User: The target is a DNA mimic protein DMP19 C-terminal domain-containing protein: MKVLVKKEKMENNEYYLWNRFIECLLNEEFGDDLSRIQKVAKHCFWYDAEMNSGGHSGYFECYSDENFDEIEKSLVNIGAEEYAKNFKIAIETGEKDDYIITDDKFGELTPVLTDIIRTYVMDNINEFFIIVG

The starting binder is an antibody Fv: VH: QVQLQQSGPRLVRPSQTLSLTCAISGDSVSSNSLAWSWIRQSPSRGLEWLGRTYYQQSWRNDYAVSVKSRITVNPDTSRNQFTLQLNSVTPEDTALYYCARAWIHRGGGAFEYWGQGTLVTVSS VL: QSALTQPASVSGSPGQSITISCTGTSSDGRGFLGVTWYQQHPDKAPKVLLYYNSKRASGVSSRFSGSKSGNTASLTISGLQAEDQADYHCSSYTLFGTMVFGGGTKLTVL

Predicted structure:
């Protein structure tokens, strides 16, 4: 479902909608029946968050039940193709070196994944929020 | 190697602006993927991250909620440095101030390089 | 507000092991990313010991180890030595791009 946002809350805060997106994910405010665009953004957001916490090993430990093909496709969908390639390598062979190479590659890629996700959310803002006022 | 050298006044009057400078050698303030932070330490509050500046396609800032209304962190690429301005200071802002460098998205944001520290006293 | 809670002090004797906790104030723990641990001797800047909860920084002794369970991270120092007497800080990155430190723990070696 979409979340209502008052236009006045956005004044003098260019990051308001991005912070609201994060809050909505934490509190499950978009509900259980997510749109495709919402699912893509959610998949990429939590992958990025776990990569900034414990790297690929931490992500696979926390998200062992996820469909990794969907995660890879989600990264491609937001335009993060180099991150998707690196993720695929991490799945296929990363365990052999305790993900050192693929974790390092994640850190070298530009722009940072968070920025790609934010651009995707902002480009599709009407799939997340209904702006009123 | 990488060094962070701090400068600025050590005594500031209440209601004035605290201004500190961190000069960088061995790196560039505009380097992609590096973030430049100000952190302060006091006996009552411990370590407190105040804010950072970094370059990712454009200059960006993140500030701690507790000081967001009063703080500015600015890069200066021509001098290879960055600054802290903290407005409307009170004695509660008395602390040892550090500048520090971390990667934006590696090493959990760990601060591996620190300036020497500047003890700033806010007093009449 | 501090979102990471540490004990104010811990103590141990040479040769013993001690553990310092760092607990998030969020009920589910998902608001914080990986924990970094710092050691700070008097009149010096903090030095990184561990990052991503358990990964040792370059040159850090294997006597320092870390773990995380739920919203609590732990730093364990085994084979305690006199030079381990210092302040220890935890930090974490929030999902909103801000950094938070714990209140710090003073370790006394008796």
């Amino acid at each position: 479902m979409k979340v209502l946002v008052k236009k006045e809350k956005m004044e003098n805060n260019e990051y308001y909608l991005w912070n609201r997106f994060i809050e909505c994910l934490l509190n499950e405010e978009f509900g259980d029946d997510l749109s495709r665009i919402q699912k893509v953004a959610k998949h990429c957001f939590w992958y990025d968050a776990e990569m900034n916490s414990g790297g690929h090993s931490g992500y696979f430990e926390c998200y062992s039940d996820e469909n990794f093909d969907e995660i890879e496709k989600s990264l491609v969908n937001i335009g993060a193709e180099e991150y998707a390639k690196n993720f695929k390598i991490a799945i296929e062979t990363g365990e052999k070196d305790d993900y050192i190479i693929t974790d390092d590659k994640f850190g070298e890629l530009t722009p940072v994944l968070t920025d790609i996700i934010r651009t995707y959310v902002m480009d599709n803002i009407n799939e997340f929020f209904i702006i009123v006022g | 190697q990488v060094q962070l050298q701090q400068s600025g006044p050590r005594l500031v009057r209440p209601s004035q602006t605290l201004s500190l400078t961190c000069a960088i050698s061995g790196d560039s303030v505009s380097s992609n993927s590096l973030a430049w932070s100000w952190i302060r330490q006091s006996p009552s509050r411990g370590l407190e991250w105040l804010g950072r500046t970094y370059y990712q396609q454009s200059w960006r800032n993140d500030y701690a909620v507790s000081v967001k209304s009063r703080i500015t962190v600015n890069p200066d690429t021509s001098r290879n440095q960055f600054t802290l301005q903290l407005n409307s200071v009170t004695p509660e802002d008395t602390a040892l101030y550090y500048c520090a460098r971390a990667w934006i998205h590696r090493g959990g944001g760990a601060f591996e390089y620190w300036g020497q520290g500047t003890l700033v006293t806010v007093s009449s | 507000q501090s979102a990471l809670t540490q004990p104010a002090s811990v103590s141990g004797s040479p040769g013993q092991s001690i553990t310092i906790s760092c607990t998030g104030t969020s009920s589910d723990g998902r608001g914080f990313l990986g924990v970094t641990w710092y050691q700070q001797h008097p009149d010096k800047a903090p030095k990184v010991l561990l990052y991503y909860n358990s990964k040792r920084a370059s040159g850090v002794s294997s006597r320092f180890s870390g773990s995380k369970s739920g919203n609590t991270a732990s730093l364990t120092i085994s084979g305690l030595q006199a030079e381990d007497q210092a302040d220890y800080h935890c930090s974490s990155y929030t999902l909103f791009g801000t950094m938070v430190f714990g209140g710090g723990t003073k370790l006394t070696v008796l």

Where does it sit?

Reply: On a mostly helical surface. With each chain numbered sequentially, VL meets the target around Ile22, Leu26, Phe45, Trp46 and Ser53, while VH reaches target Gly107, Val112 and Asp115. Every structure and effect on binding here comes from computation, not experiment. Each mutant is compared with the reference, the best design so far.

User: True or false: VH G108Q + VL L95Y and the starting design are predicted to bind about equally.

Reply: False; the mutant is predicted to bind far better and becomes the reference. In CDR-L3, VL Tyr95 keeps leucine's contacts with target Leu26, Phe45 and Trp46, and trades Ile22 for Ala49. In CDR-H3, VH Gln108 meets target Asn52, where glycine has no steady partner. VH Gln57 also gains target Pro111. A ring plausibly suits the aromatic patch, but either substitution could be responsible.

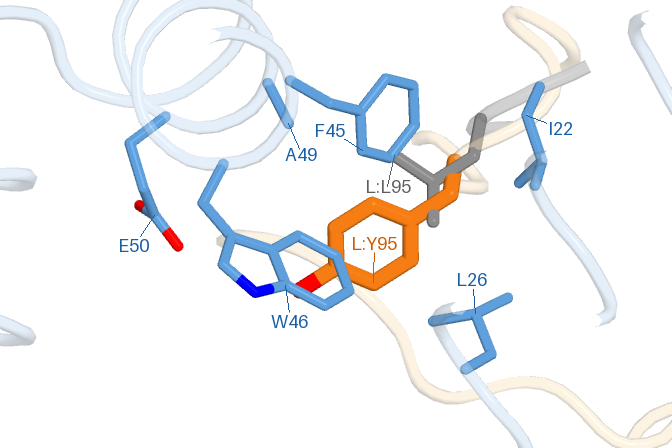
VL L95Y, with the old side chain gray, the new one orange, and target residues including Leu26, Phe45, Trp46 and Ala49 blue. These views use one predicted model apiece and draw its polar contacts as dashes; the text counts only contacts that most of the models share.

User: Does VL R30K + VL Y95Q hold on as well in the predictions?

Reply: No, its predicted hold is far weaker. In the reference, VL Arg30 in CDR-L1 lies against target Leu26, which VL Tyr95 also covers. The mutant has no reliable pose, though polar glutamine probably suits that hydrophobic surface poorly.

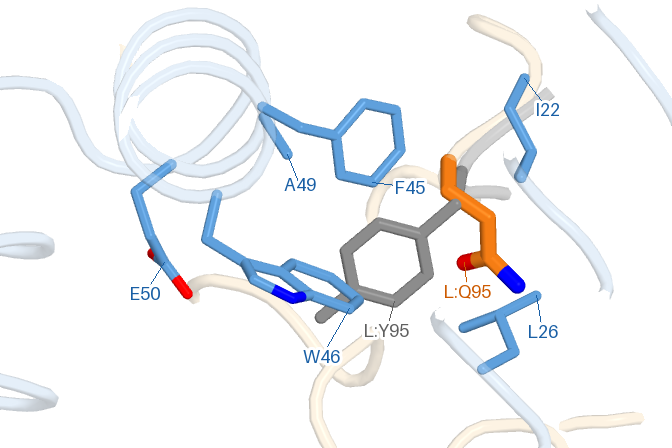
VL Y95Q beside target Leu26, Phe45, Trp46 and Ala49.

User: Is VH G107L + VL F96W expected to increase affinity?

Reply: No, a large decrease is expected. The backbone hydrogen bond from VH Gly107 to target Ser53 disappears, and VH Gln108 leaves target Asn52. VL Trp96 keeps phenylalanine's contacts with target Ile22, Glu23 and Leu26 but loses Asn19. Added bulk may disturb either loop.

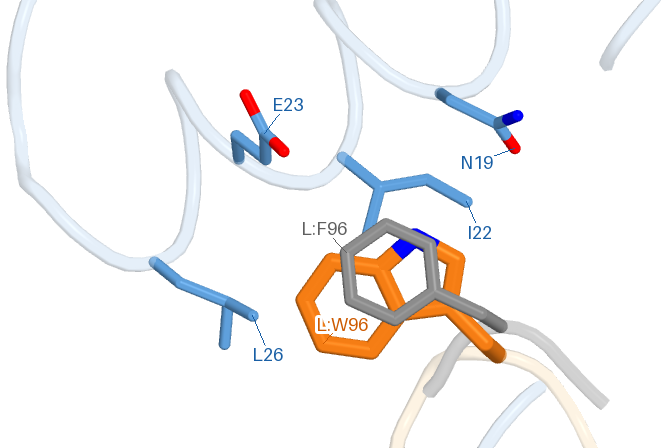
VL F96W beside target Asn19, Ile22, Glu23 and Leu26.

User: True or false: VH N32S + VH Q108G matches the reference in predicted binding.

Reply: False; it is predicted to bind better, and both substitutions carry forward. Restored VH Gly108 exchanges packing against target Asn52 for a backbone hydrogen bond with Ser53, perhaps because glycine allows a closer approach. In CDR-H1, VH Ser32 drops asparagine's glancing contact with target Gly107 and Glu108.

Elsewhere, VH His105 gains a hydrogen bond to the target Met51 backbone and leaves target Gly107. VL Tyr52 reaches target Cys62, VH Arg60 replaces VH Gln56 against target Val112, and VH Gln57 loses target Pro111.

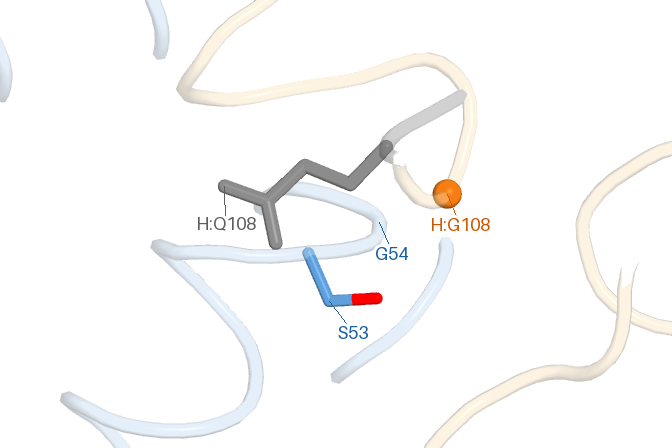
VH Q108G near target Ser53 and Gly54, with the old binder laid onto the new pose.

User: Is VH H105Y + VL R30S modelled to hold on as well?

Reply: No, its modelled hold is far weaker. VH His105 hydrogen-bonds to target Asn52 and the backbones of Met51 and Gly55, and rests against Phe106. VL Arg30 now touches target Trp46. Tyrosine may not fit histidine's bonding geometry, but there is no dependable mutant pose to check.

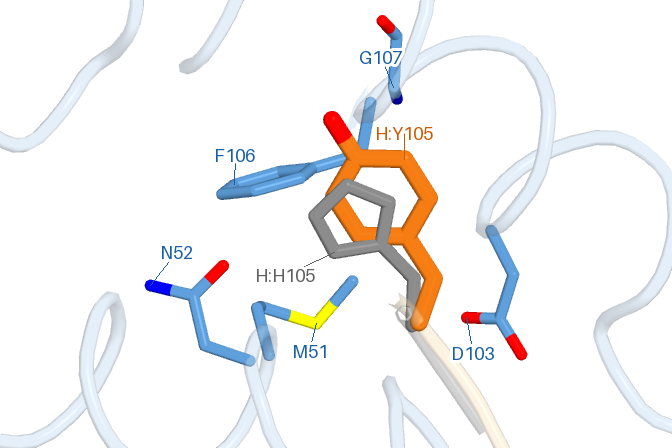
VH H105Y overlaid on the reference pose, near target Met51, Asn52 and Phe106.

User: Should we expect higher affinity from VH R106S + VL L33Y?

Reply: No, much lower affinity is expected. VH Arg106 shares a backbone hydrogen bond with target Ser53, and VL Leu33 nestles against target Ala49, Glu50 and Ser53. The mutant cannot be placed confidently. Serine could in principle keep a backbone bond, while tyrosine may fit leucine's space poorly.

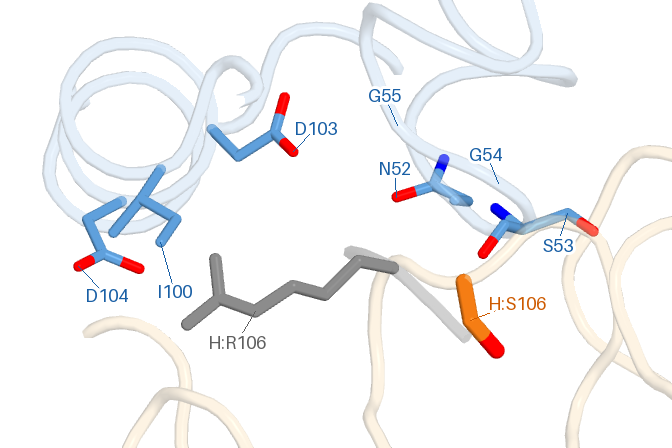
VH R106S overlaid on the reference pose, near target Ser53, Ile100 and Asp103.

User: True or false: VH I104G + VH H105Y leaves computed binding about the same.

Reply: False; computed binding is far worse. VH Ile104 only grazes target Met51, Asn52 and Ser53, and glycine makes no steady contact. VH Tyr105 loses histidine's hydrogen bonds and lies against target Val112 instead. The pose shifts and VL Tyr52 leaves target Cys62, suggesting that this part of CDR-H3 helps position both chains.

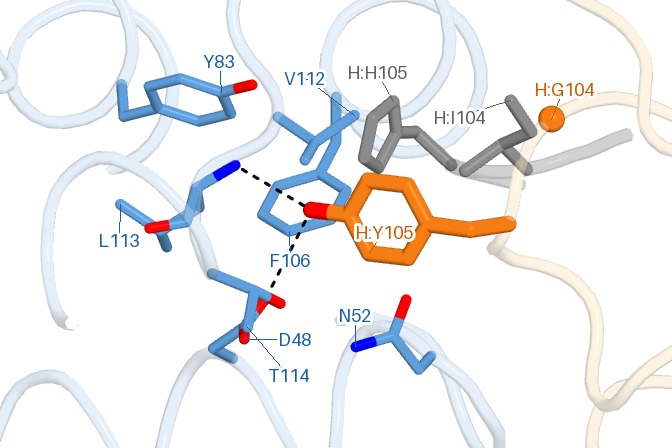
VH I104G + VH H105Y near target Asn52, Phe106 and Val112, with the old binder laid onto the new pose.

User: Does VH R60G + VL D28L keep its predicted grip?

Reply: No, the predicted grip is much weaker. VH Arg60 in CDR-H2 touches target Val112 and forms a salt bridge with Asp115, which glycine cannot supply. VL Asp28 contacts target Leu26. Leucine might seem a good partner there, but with no reliable pose its effect is unclear.

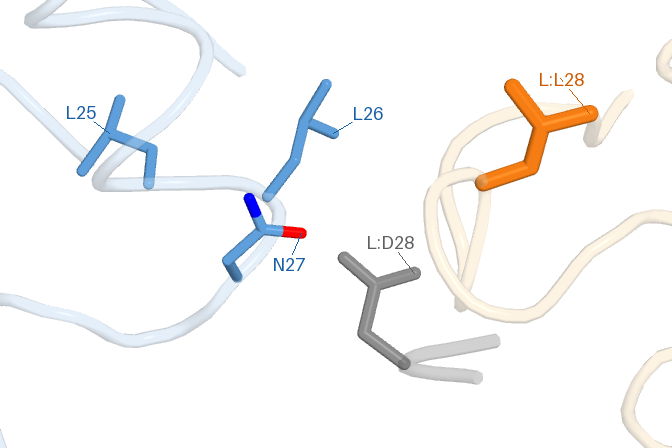
VL D28L overlaid on the reference pose, near target Leu25, Leu26 and Asn27.

User: Is VH H105Y + VL Y95L expected to raise affinity?

Reply: No, a large drop is expected. VH Tyr105 keeps target Phe106 and hydrogen-bonds to the target Gly107 backbone, but loses the bonds to Met51, Asn52 and Gly55. VL Leu95 trades target Ala49 back for Ile22. VL Leu33 loses target Glu50, while VH Gln57 regains target Pro111. The new contacts apparently do not compensate for the old.

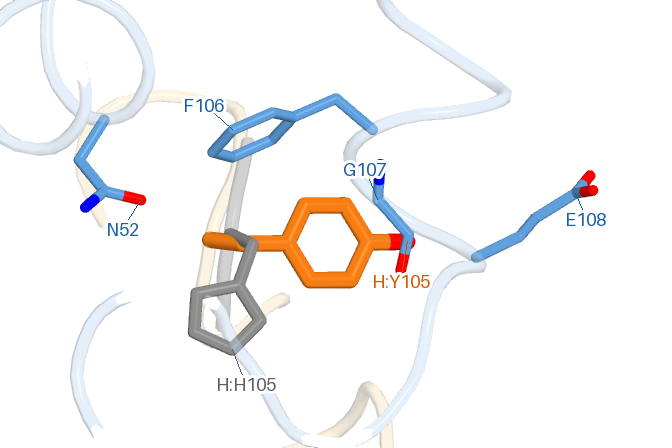
VH H105Y near target Asn52, Phe106 and Gly107, with the old binder laid onto the new pose.

User: True or false: VH S33K + VL Y93I and the reference are predicted to bind about equally.

Reply: False; the mutant is predicted to bind better and becomes the reference. VH Ser33 in CDR-H1 has no steady partner, whereas the longer, positive lysine forms a salt bridge with target Asp104. In CDR-L3, VL Ile93 settles against target Ser53, where tyrosine only brushes Asn52 and Ser53. VH Arg106 also gains target Ile100. Charge pairing and closer packing may both contribute.

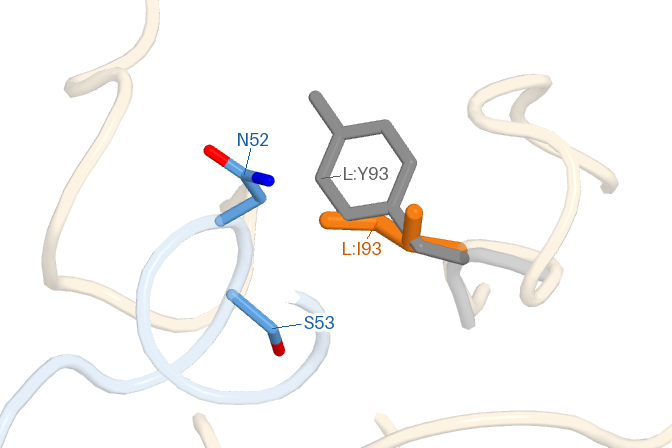
VL Y93I beside target Asn52 and Ser53.

User: Does VH I104H + VH G108M hold on as well in the model?

Reply: No, its modelled hold is far weaker. Like isoleucine, VH His104 makes only faint contacts, but VH Met108 loses glycine's backbone bond to target Ser53. The pose shifts, breaking the VH Lys33 salt bridge and the bond from VH Gln56 to target Gly107, although others form, including one from VL Gly34 to target Ser53. As with glutamine, a long side chain at VH position 108 may keep the backbone away.

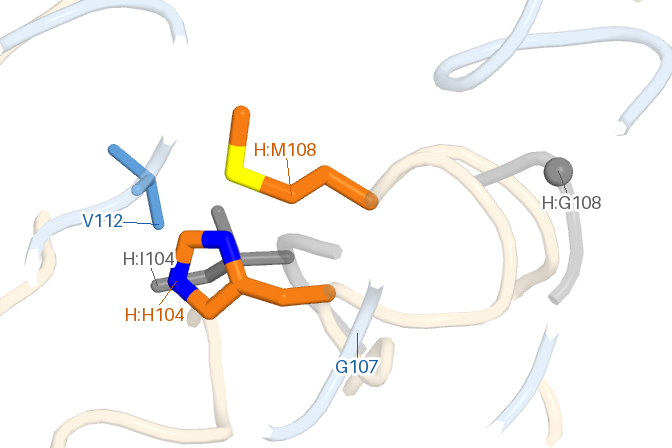
VH I104H + VH G108M with target Gly107 and Val112, the old binder laid onto the new pose.

User: Is an affinity increase expected for VH R106H + VL L33Y?

Reply: No, a large decrease is expected. In this reference, VH Arg106 lies against target Ile100 and forms a salt bridge with Asp103. Shorter, mostly neutral histidine merely touches Asp103. VL Tyr33 abandons leucine's target partners Ala49, Glu50 and Ser53 for Cys62, and VH Arg60 loses target Val112. Lost charge and displaced packing are both plausible causes.

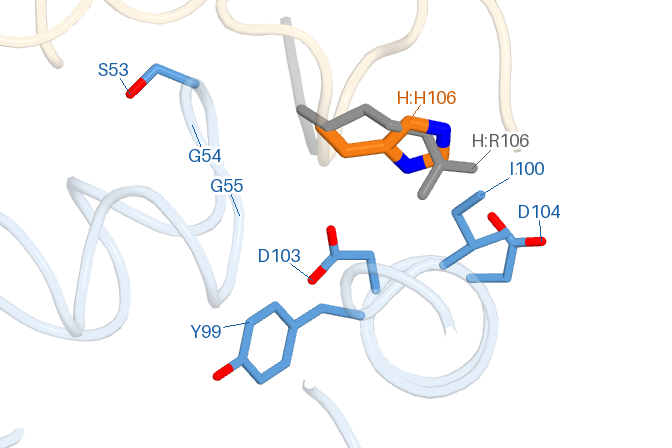
VH R106H beside target Ile100, Asp103 and Asp104.

User: True or false: VH R60A + VL G29F leaves predicted binding about unchanged.

Reply: False; predicted binding is far worse. Alanine cannot reproduce the salt bridge from VH Arg60 to target Asp115. VL Gly29 has no steady target contact, though phenylalanine could distort CDR-L1. No trustworthy pose emerges to distinguish these explanations.

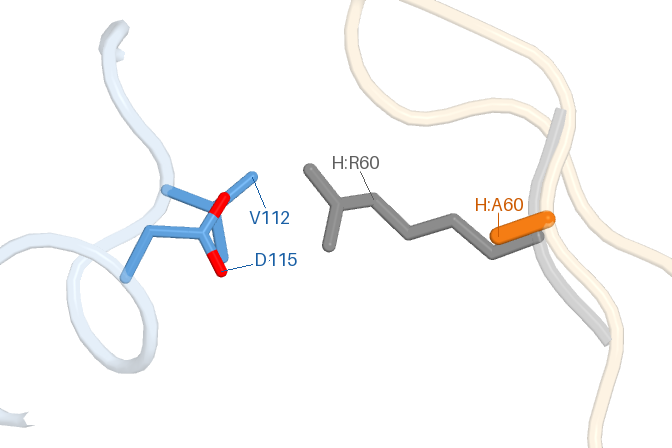
VH R60A overlaid on the reference pose, near target Val112 and Asp115.

User: Is VH R106Y + VL F96A predicted to hold on as well as the reference?

Reply: No, its predicted hold is much poorer. Tyrosine removes the charge facing target Asp103, and alanine removes the ring covering target Asn19, Ile22, Glu23 and Leu26. Either loss could matter, and the mutant's placement is uncertain.

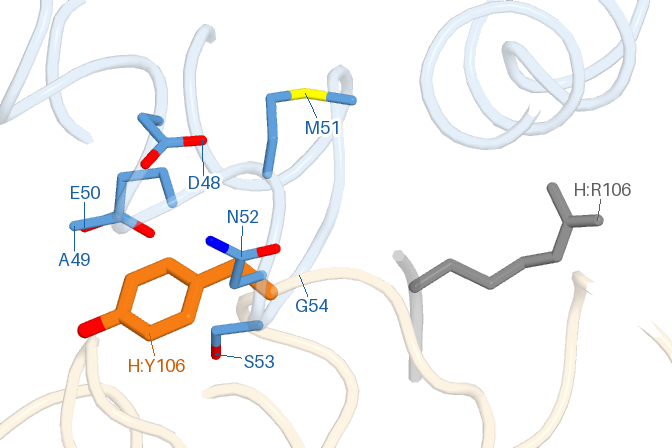
VH R106Y overlaid on the reference pose, with target Asp48 through Gly54.

User: Is VH Q57R + VL G29S expected to improve affinity?

Reply: No, a decrease is expected. VH Arg57 in CDR-H2 touches target Thr110 just as glutamine does, and neither glycine nor serine at VL position 29 has a steady partner. The contacts do not explain this result.

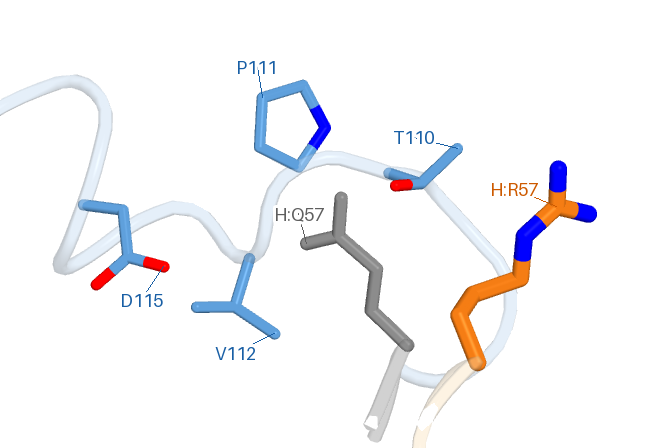
VH Q57R beside target Thr110, Pro111, Val112 and Asp115.

User: True or false: VH H105L + VL G31I equals the reference in computed binding.

Reply: False; computed binding is far worse. The binder adopts a different pose, with VH Leu105 against target Tyr15, Trp18 and Arg118 instead of histidine's partners Met51, Asn52 and Phe106. VL Ile31 skims target Glu23, where glycine skims Leu26. Leucine's side chain cannot hydrogen-bond, which may release CDR-H3 from its site.

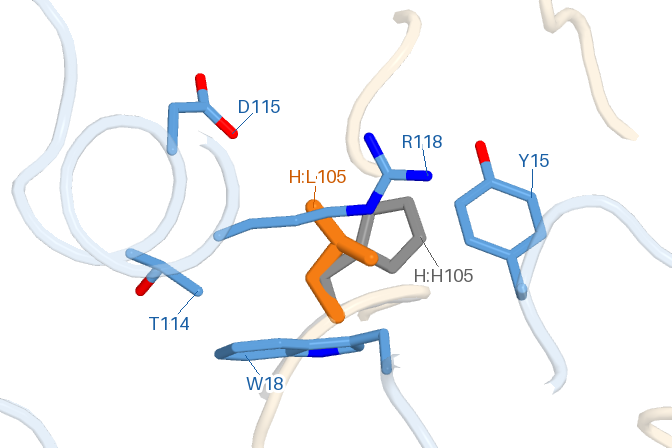
VH H105L near target Tyr15, Trp18 and Arg118, with the old binder laid onto the new pose.

User: Which design ranks best overall, and what does this target want?

Reply: The best carries VH N32S + VH S33K + VL Y93I + VL L95Y and is predicted to bind far better than the start, with a confidently modelled interface: VH: QVQLQQSGPRLVRPSQTLSLTCAISGDSVSSSKLAWSWIRQSPSRGLEWLGRTYYQQSWRNDYAVSVKSRITVNPDTSRNQFTLQLNSVTPEDTALYYCARAWIHRGGGAFEYWGQGTLVTVSS VL: QSALTQPASVSGSPGQSITISCTGTSSDGRGFLGVTWYQQHPDKAPKVLLYYNSKRASGVSSRFSGSKSGNTASLTISGLQAEDQADYHCSSITYFGTMVFGGGTKLTVL

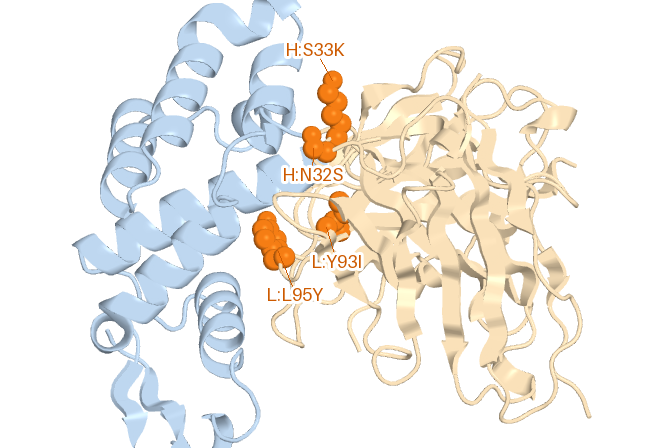
The whole final complex, with the target pale blue, the binder pale orange, and side chains that differ from the start as orange spheres.

In VL, the predictions favor aromatic Tyr95 and Phe96 over the target's hydrophobic patch of Ile22, Leu26, Phe45 and Trp46. Aliphatic VL Leu33 and Ile93 sit against target Ser53, while VL Tyr52 and Lys55 hydrogen-bond to target Glu50 and Ser57.

In VH, they favor His105 for hydrogen bonds to target Met51 and Asn52, and Gly108 for a close backbone approach to target Ser53. Long, positive side chains at VH Lys33, Arg106 and Arg60 pair with target Asp104, Asp103 and Asp115, respectively.

Because the substitutions come in pairs, each position's role remains an inference. The predictions favor designs that avoid removing those charges, replacing VH His105, adding bulk at VH Gly107, VH Gly108 or VL Leu33, or stripping the rings from VL Tyr95 and Phe96.